A binder for this site on the protein with UniProt accession P08169 had to engage a largely polar surface, built mostly from loops, where charged side chains and glycine backbone offered more than hydrophobic groups did. An antibody Fv was varied against it, each variant being made from and compared with the best design so far, the incumbent. The structures were computer models, and all effects on binding were predicted from them, not measured.

Target sequence: LLCGVSDGKQRFDLSALARHSELEQNWEAVDGSQREAEKKHFFINICHRVLQTGQARGCPEDAAVCAVDKNGSKNLGRFISSPTREKGNIQLSYSDGDECGGGQKIITNITLMCKPGDLESAPVLTTSRADGCFYEFEWRTAAACVL

Starting Fv: VH: QVQLVQSGAEVKKPGASVKVSCKAFGYTFTDYYLHWVRQAPGQGLEWVGWINPNSGRTNYAQKFKGRVTMTRDTSISTAYMELSRLRSDDTAVYYCARDEGYDYGFFDYWGQGTMVTVSS VL: DIQMTQSPSSVSASVGDRVTIACRASQSIRSYLNWYQQRPGKAPQLLIYAASSLQSGVPSRFSGSGSGTDFTLTINSLQPEDFATYYCQQSYRIPYTFGGGTKLEIK

Folding the sequences together gives this model.
């Protein structure tokens, strides 16, 4: 698996967003549209499983995105495919998450968009499908810019 | 008023199994993780594992994997810890404890403890 | 696993004294550190969570401080009911681990 993509002319590398050490923190997003007791916290890593520390300490071992709430944690997808180019952006698709009904497994897509000079941004949840089987995040970051 | 009430003391021989129960009162049983912590006589505290009573999912400390099983019956708000292939060094008081928050993981309420004695 | 080292292992002090107990983690645990009091023959009771937050019903003479790897529990104006064993516990990752304990003896 690669943590980047090349289309023959341009090269992209997302490795600056990967978190490998327990001294680092997962990237986070919160679905704040819920009551506090029903809030979902999303822990996200790039090209790597989430770090099982802090609030993410109970996340499934191989999750690249993990949702945590008062009812426990869920695997929202694993890093088993390399990033691709999509409409001028970079897409990272995490698949083979926990079962979510009808024989389906959860998939999470992260769309990374070049924003020069900004390595301090965070992913934003943009889609949470009602059947619980699909999640989408958007992320504007310098890491998504051409090398 | 939150309370965790455990089953009574057990005396077992090496190689046997023991199953300790922990009944919860005064709160919604499925809203909080339940942990098991043991203490050998005159010794400190050792984490055995946790169960999410809502889903039944568990995590065990490595030294107990393969010997411990944690379960629950949500209809009677009761958690169980079963430890098999007992050894003399499993002699300890076994506590259940409620994990107040998925944020910080602290034990705000404890059962009274169950003494398990393993002797030949 | 994260090792929690507690010192001293025991301390003897008089009523009214100020006592400080130290706890060190083998790696950063940020503020995921809790303190418990255990009286003889009883289950532990929570005193401090998240390094410095006082649990409801615990006397204000107890306080906690620290972050990262080094933490302290302080008891101001020691009372006779404070003789017990004190444990720190990290919850930064599983397995949760405890310090070895500090036995506080009061004259």
């Amino acid at each position: 698996l690669l943590c980047g993509v090349s289309d023959g002319k341009q090269r992209f590398d997302l490795s600056a967003l990967a978190r490998h050490s327990e001294l680092e923190q997962n990237w986070e997003a919160v679905d704040g549209s819920q009551r506090e007791a029903e809030k979902k916290h999303f822990f996200i890593n790039i090209c790597h499983r989430v770090l099982q520390t802090g609030q993410a300490r109970g996340c499934p071992e191989d999750a690249a995105v993990c949702a945590v709430d008062k009812n426990g944690s869920k695997n929202l997808g694993r890093f088993i495919s390399s990033p691709t180019r999509e409409k001028g952006n970079i897409q990272l698709s995490y698949s083979d998450g926990d079962e979510c009904g009808g024989g389906q497994k959860i998939i999470t897509n992260i769309t990374l968009m070049c924003k020069p000079g900004d390595l301090e941004s965070a992913p934003v949840l943009t889609t949470s499908r009602a059947d619980g089987c699909f999640y989408e995040f958007e992320w504007r970051t310098a890491a998504a810019c051409v090398l | 008023q939150v309370q965790l009430v455990q089953s009574g003391a057990e005396v077992k021989k090496p190689g046997a199994s023991v199953k300790v129960s922990c009944k919860a009162f005064g709160y919604t049983f499925t809203d909080y993780y339940l942990h098991w912590v043991r203490q050998a006589p005159g010794q400190g505290l050792e984490w055995v594992g946790w169960i999410n009573p809502n889903s039944g999912r568990t995590n065990y400390a490595q030294k107990f994997k393969g010997r411990v099983t944690m379960t629950r019956d949500t209809s009677i708000s009761t958690a169980y810890m079963e430890l098999s292939r007992l050894r003399s060094d499993d002699t300890a008081v076994y506590y259940c404890a409620r994990d107040e928050g998925y944020d910080y993981g602290f034990f705000d309420y404890w059962g009274q403890g169950t003494m398990v004695t393993v002797s030949s | 696993d994260i090792q929690m080292t507690q010192s001293p292992s025991s301390v003897s002090a008089s009523v009214g004294d100020r006592v400080t107990i130290a706890c060190r983690a083998s790696q950063s645990i940020r503020s995921y550190l809790n303190w418990y009091q255990q009286r003889p023959g009883k289950a532990p009771q929570l005193l401090i969570y998240a390094a410095s937050s006082l649990q409801s019903g615990v006397p204000s003479r107890f306080s906690g401080s620290g972050s990262g790897t080094d933490f302290t529990l302080t008891i101001n104006s020691l009372q006779p009911e404070d003789f017990a064993t004190y444990y720190c516990q990290q919850s930064y990752r599983i397995p949760y681990t405890f310090g070895g304990g500090t036995k506080l003896e009061i004259k």

HC and LC mark the binder's heavy and light chains, each numbered sequentially.

Variant 1 combined HC Asp103 to Ser in CDR-H3 with LC Ser91 to Asp in CDR-L3. Both original residues made backbone hydrogen bonds with target Arg57, and the aspartate also bonded to target Gln55. The variant ranked far worse. No reliable complex emerged, so the loss could not be traced to either mutation.

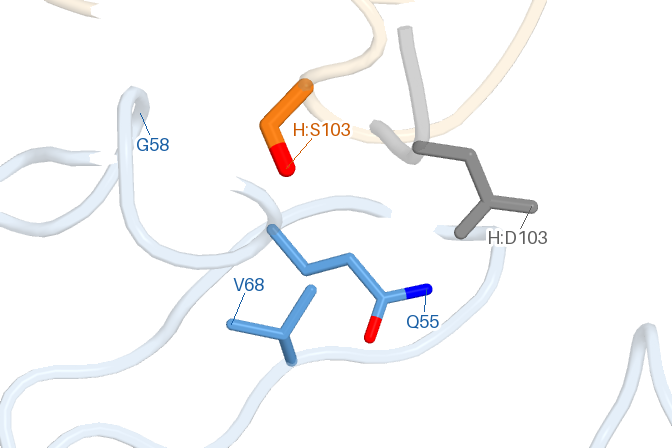
HC Asp103 to Ser, overlaid with the old side chain in gray, the new in orange, and target Gln55, Gly58 and Val68 in blue. The close-ups each come from a single predicted structure, whose polar contacts are dashed; only those that persist from model to model count as bonds in the text.

Variant 2 carried HC Arg57 to Gly in CDR-H2 and LC Arg30 to Ser in CDR-L1. The HC arginine formed a salt bridge with target Asp98 and bonded to the backbone of target Ser73, whereas the LC arginine only grazed target Gln25. This pair came out far behind in the prediction, without a settled binding mode. Losing the better-connected arginine was the likelier cause, though it was not isolated.

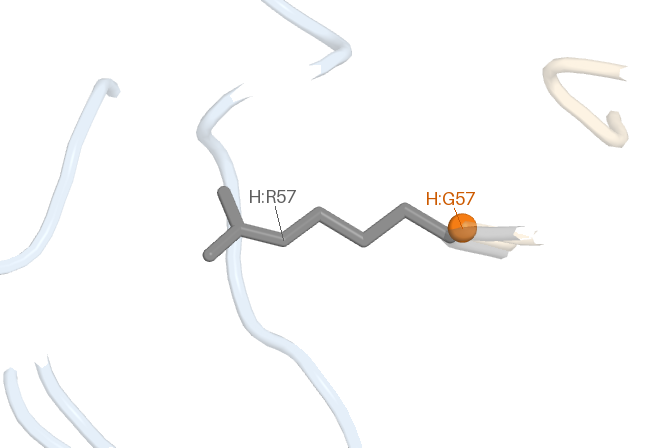
HC Arg57 to Gly in overlay, with no target residue drawn.

Variant 3 joined HC Arg57 to Gly, HC Asp103 to Ser and LC Arg30 to Tyr, replacing partners of target Ser73, Asp98, Gln55, Arg57 and, marginally, Gln25. It ranked far worse. Its placement was too uncertain to interpret, although the missing salt bridge may again have mattered.

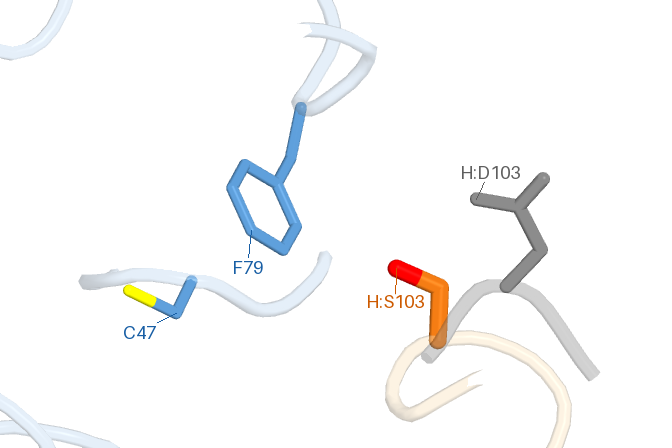
HC Asp103 to Ser in overlay, with target Cys47 and Phe79.

In variant 4, HC Asn59 to Tyr changed a CDR-H2 residue with no consistent target contact, while HC Asp103 to Ser replaced the partner of target Gln55 and Arg57. The prediction put it far behind, and there were no dependable contacts to explain why.

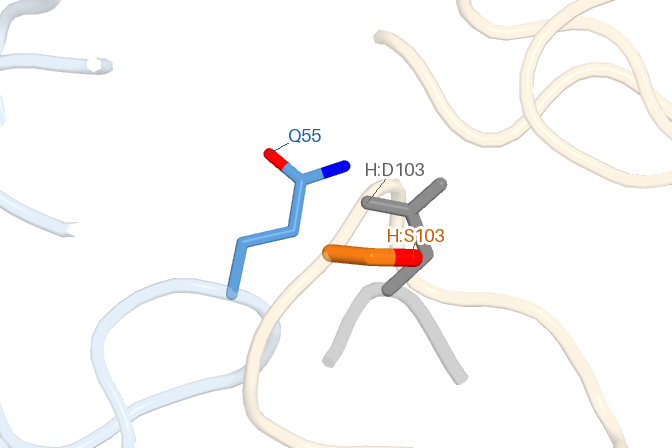
HC Asp103 to Ser, with target Gln55.

Variant 5 comprised HC Arg57 to Gly, HC Asp103 to Ser and LC Arg30 to Ser, affecting the same contacts as variant 3. It too ranked far worse and could not be placed reliably. Neither a small nor an aromatic residue at LC 30 had rescued these two HC mutations, and the starting Fv remained the incumbent.

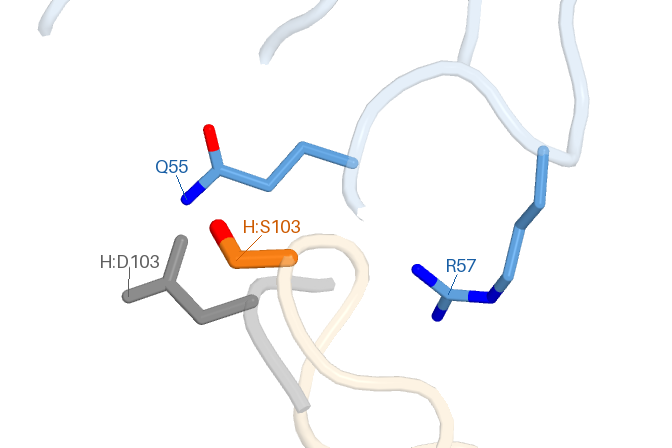
HC Asp103 to Ser, with target Gln55 and Arg57.

Variant 6 paired HC Asn52 to His in CDR-H2 with LC Arg30 to Leu. The asparagine had bonded to the backbone of target Asn71, and the arginine had brushed target Gln25. The variant came out ahead in the prediction and became the incumbent. HC His52 bonded to the backbone of target Lys70 and lay against Asn71 and Gly72, while LC Leu30 stayed peripheral and LC Gln27 lost its bond to target Glu22. A ring able both to pack and to hydrogen-bond plausibly suited this turn in the target.

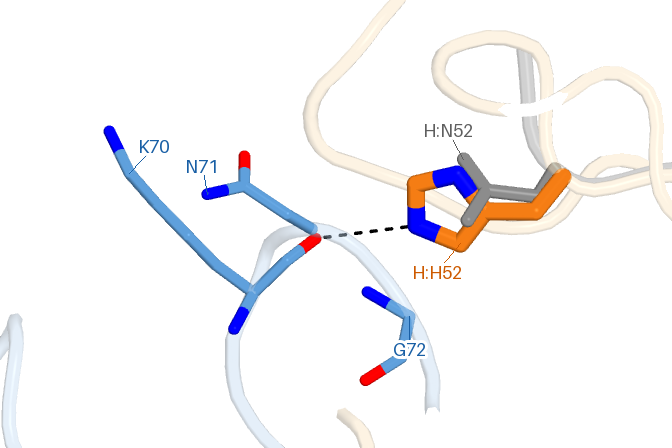
HC Asn52 to His, with target Lys70, Asn71 and Gly72.

Variant 7 altered CDR-H3 twice, with HC Gly101 to Trp and HC Asp103 to Ser. The glycine had scarcely reached target Arg57, and the aspartate had bonded to target Gln55 and Arg57. The result ranked worse. The tryptophan rested on target Arg57 and Gly58, with a backbone bond to the former, but the serine made only glancing contact. Although HC Tyr102 and LC Gln27 gained hydrogen bonds, CDR-H2 lost contacts with target Lys70 and Asn71, which may have outweighed them.

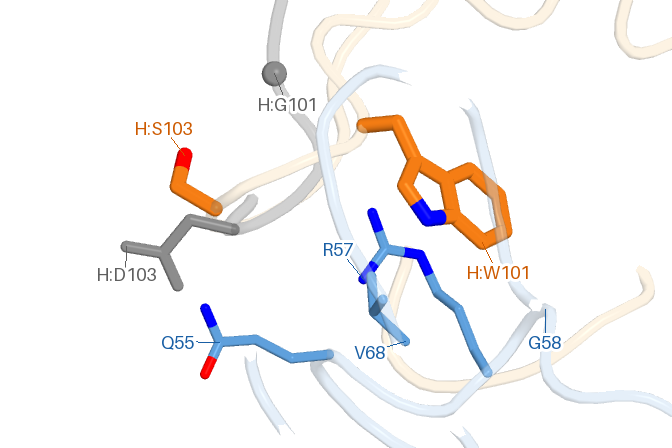
HC Gly101 to Trp and HC Asp103 to Ser, with target Gln55, Arg57, Gly58 and Val68.

Variant 8 combined HC Gly101 to Trp with HC Asp99 to Glu, at two CDR-H3 positions that only skimmed target Arg57. It ranked slightly better, and both mutations were carried forward. The glutamate formed a salt bridge with target Arg57, presumably helped by its extra methylene, and the tryptophan now lay against target Val68, Asp69 and Lys70. Either could have supplied the small gain, and the indole's position appeared to depend on its neighbours.

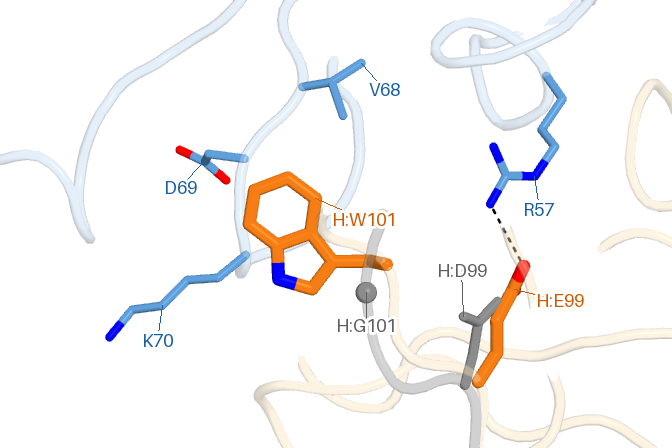
HC Gly101 to Trp and HC Asp99 to Glu, with target Arg57, Val68, Asp69 and Lys70.

Variant 9 introduced HC His52 to Asn, HC Ser55 to Lys and HC Glu100 to Pro. Only the histidine had steady contacts, along target Lys70 to Gly72. The ranking was essentially unchanged, and the incumbent stayed. HC Asn52 kept the bond to the target Lys70 backbone, HC Lys55 leaned on target Asn71, and the proline found no regular partner. New CDR-H3 contacts perhaps balanced losses that included the salt bridge to target Asp98.

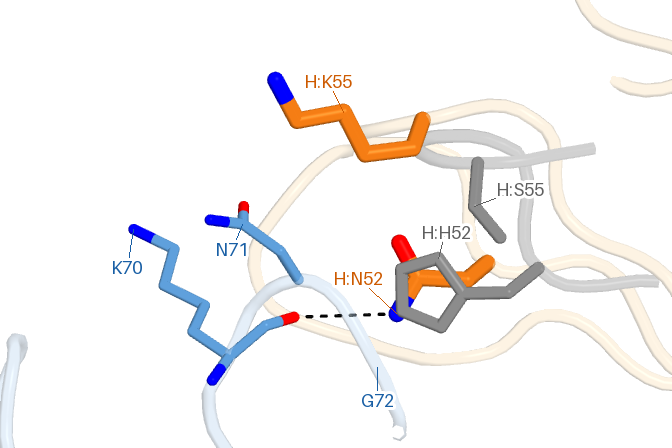
HC His52 to Asn and HC Ser55 to Lys, with target Lys70, Asn71 and Gly72.

Variant 10 made one mutation in CDR-L3, LC Tyr92 to His. The tyrosine covered target Thr53 and Gly54 and bonded to the backbones of target Glu22 and Gly54. Histidine came out behind in the prediction. It retained the Thr53 contact and the main-chain bond to Gly54, but lost the Glu22 bond and the Gly54 packing, probably because the smaller ring lacked the reach.

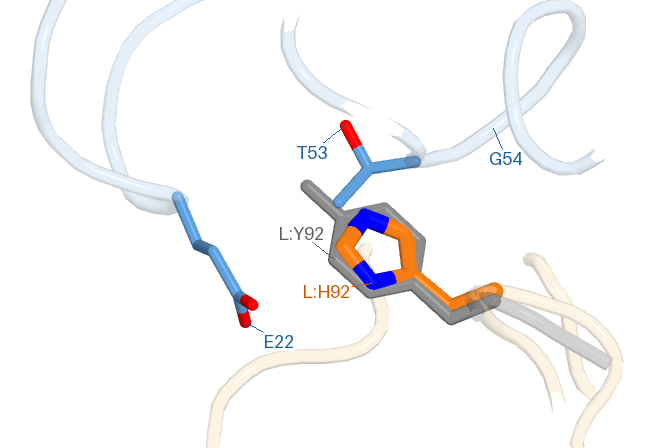
LC Tyr92 to His, with target Glu22, Thr53 and Gly54.

Variant 11, LC Leu30 to Arg, restored the starting residue where leucine lightly touched target Gln25. It finished about level, so leucine was retained. The arginine was equally peripheral, and contacts gained by HC Asn54 and HC Tyr102 brought no clear benefit. This pointed indirectly to HC His52 as the source of the gain in variant 6.

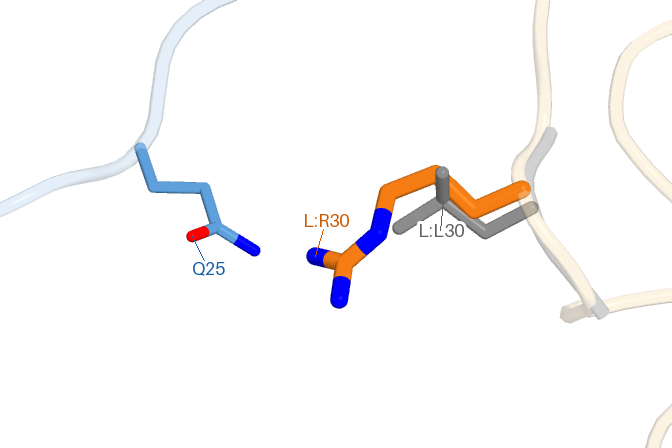
LC Leu30 to Arg, with target Gln25.

Variant 12 coupled HC Asp103 to Ser with LC Arg93 to Lys in CDR-L3. In the incumbent, the aspartate only grazed target Arg57, while the LC arginine touched target Thr53 and formed a salt bridge with target Glu22. The variant ranked better and became the incumbent. The lysine preserved the bridge, and the serine made backbone hydrogen bonds with target Gln55 and Arg57. HC Trp101 also reached target His41, and HC Tyr102 and LC Tyr32 added contacts with target Gln55. With the aspartate's bonds already gone, a smaller residue may have let the loop settle closer, though the two mutations were not separated.

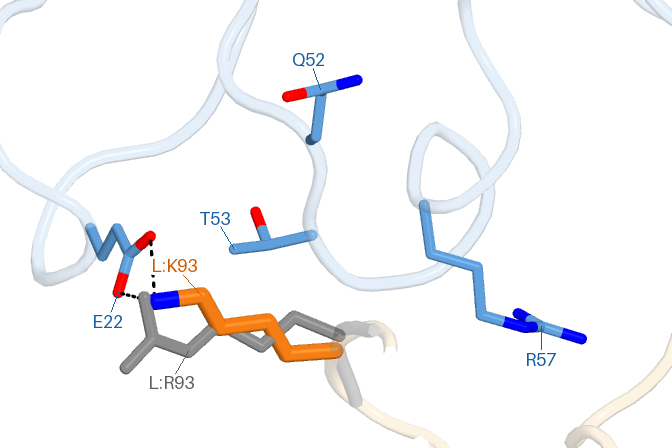
LC Arg93 to Lys, with target Glu22, Gln52, Thr53 and Arg57.

Variant 13 carried HC Trp101 to Lys and LC Ile94 to Gln. The tryptophan spanned target His41, Val68, Asp69 and Lys70, whereas the isoleucine hardly met target Arg57. The pair fell far behind in the prediction and gave no trustworthy complex.

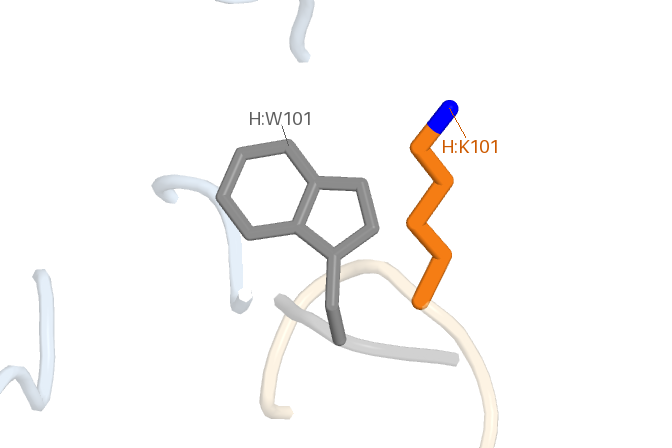
HC Trp101 to Lys in overlay, with no target residue drawn.

Variant 14 made HC Trp101 to Lys alone, removing the same indole contacts. It ranked far worse, again without a defined binding mode, so this mutation sufficed for the loss. A flexible cation probably could not replace broad aromatic packing, particularly beside target Lys70.

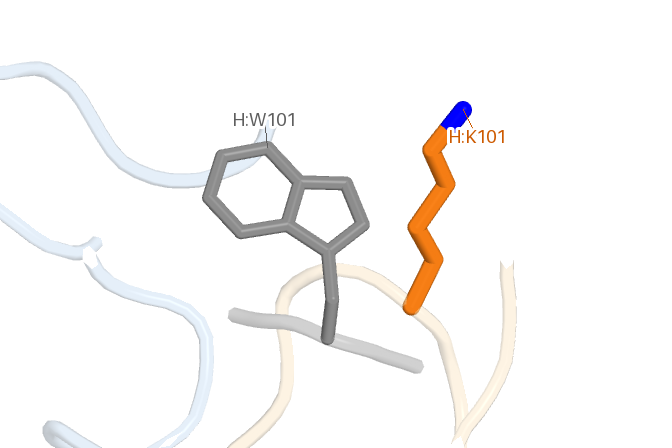
HC Trp101 to Lys as a single mutation, overlaid without target residues.

The best design was variant 12, which ranked far better than the start. It carried HC Asn52 to His, Asp99 to Glu, Gly101 to Trp and Asp103 to Ser, together with LC Arg30 to Leu and Arg93 to Lys.

Final Fv: VH: QVQLVQSGAEVKKPGASVKVSCKAFGYTFTDYYLHWVRQAPGQGLEWVGWIHPNSGRTNYAQKFKGRVTMTRDTSISTAYMELSRLRSDDTAVYYCAREEWYSYGFFDYWGQGTMVTVSS VL: DIQMTQSPSSVSASVGDRVTIACRASQSILSYLNWYQQRPGKAPQLLIYAASSLQSGVPSRFSGSGSGTDFTLTINSLQPEDFATYYCQQSYKIPYTFGGGTKLEIK

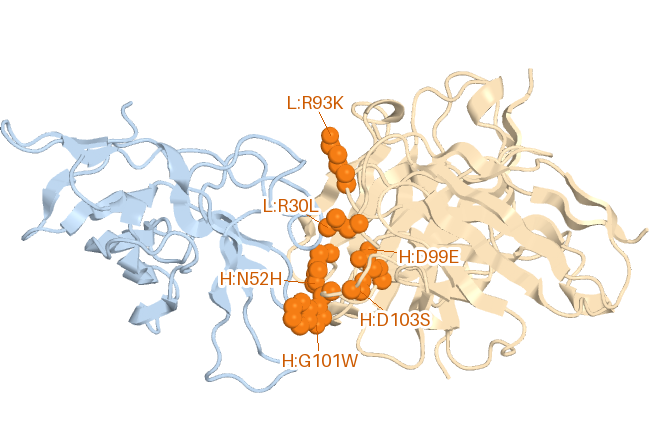
The final complex, with the target in pale blue, the binder in pale orange and the mutated side chains as orange spheres.

The predictions favored a binder that surrounded target Arg57 with a long acidic side chain at HC 99, tyrosine at LC 96, and backbone hydrogen bonds involving LC Ser91 and HC Ser103. Rings covered the neighbouring surface: HC Trp101 at target His41 and Val68 to Lys70, HC His52 at target Lys70 to Gly72, and LC Tyr32 and Tyr92 along target Thr53 to Gln55. Cations at HC 57 and LC 93 paired with target Asp98 and Glu22, respectively. LC 30 accepted leucine or arginine, while serine at HC 103 was favored in only one combination. The predictions argued against lysine at HC 101, histidine at LC 92 and, less certainly because it was never tested alone, glycine at HC 57.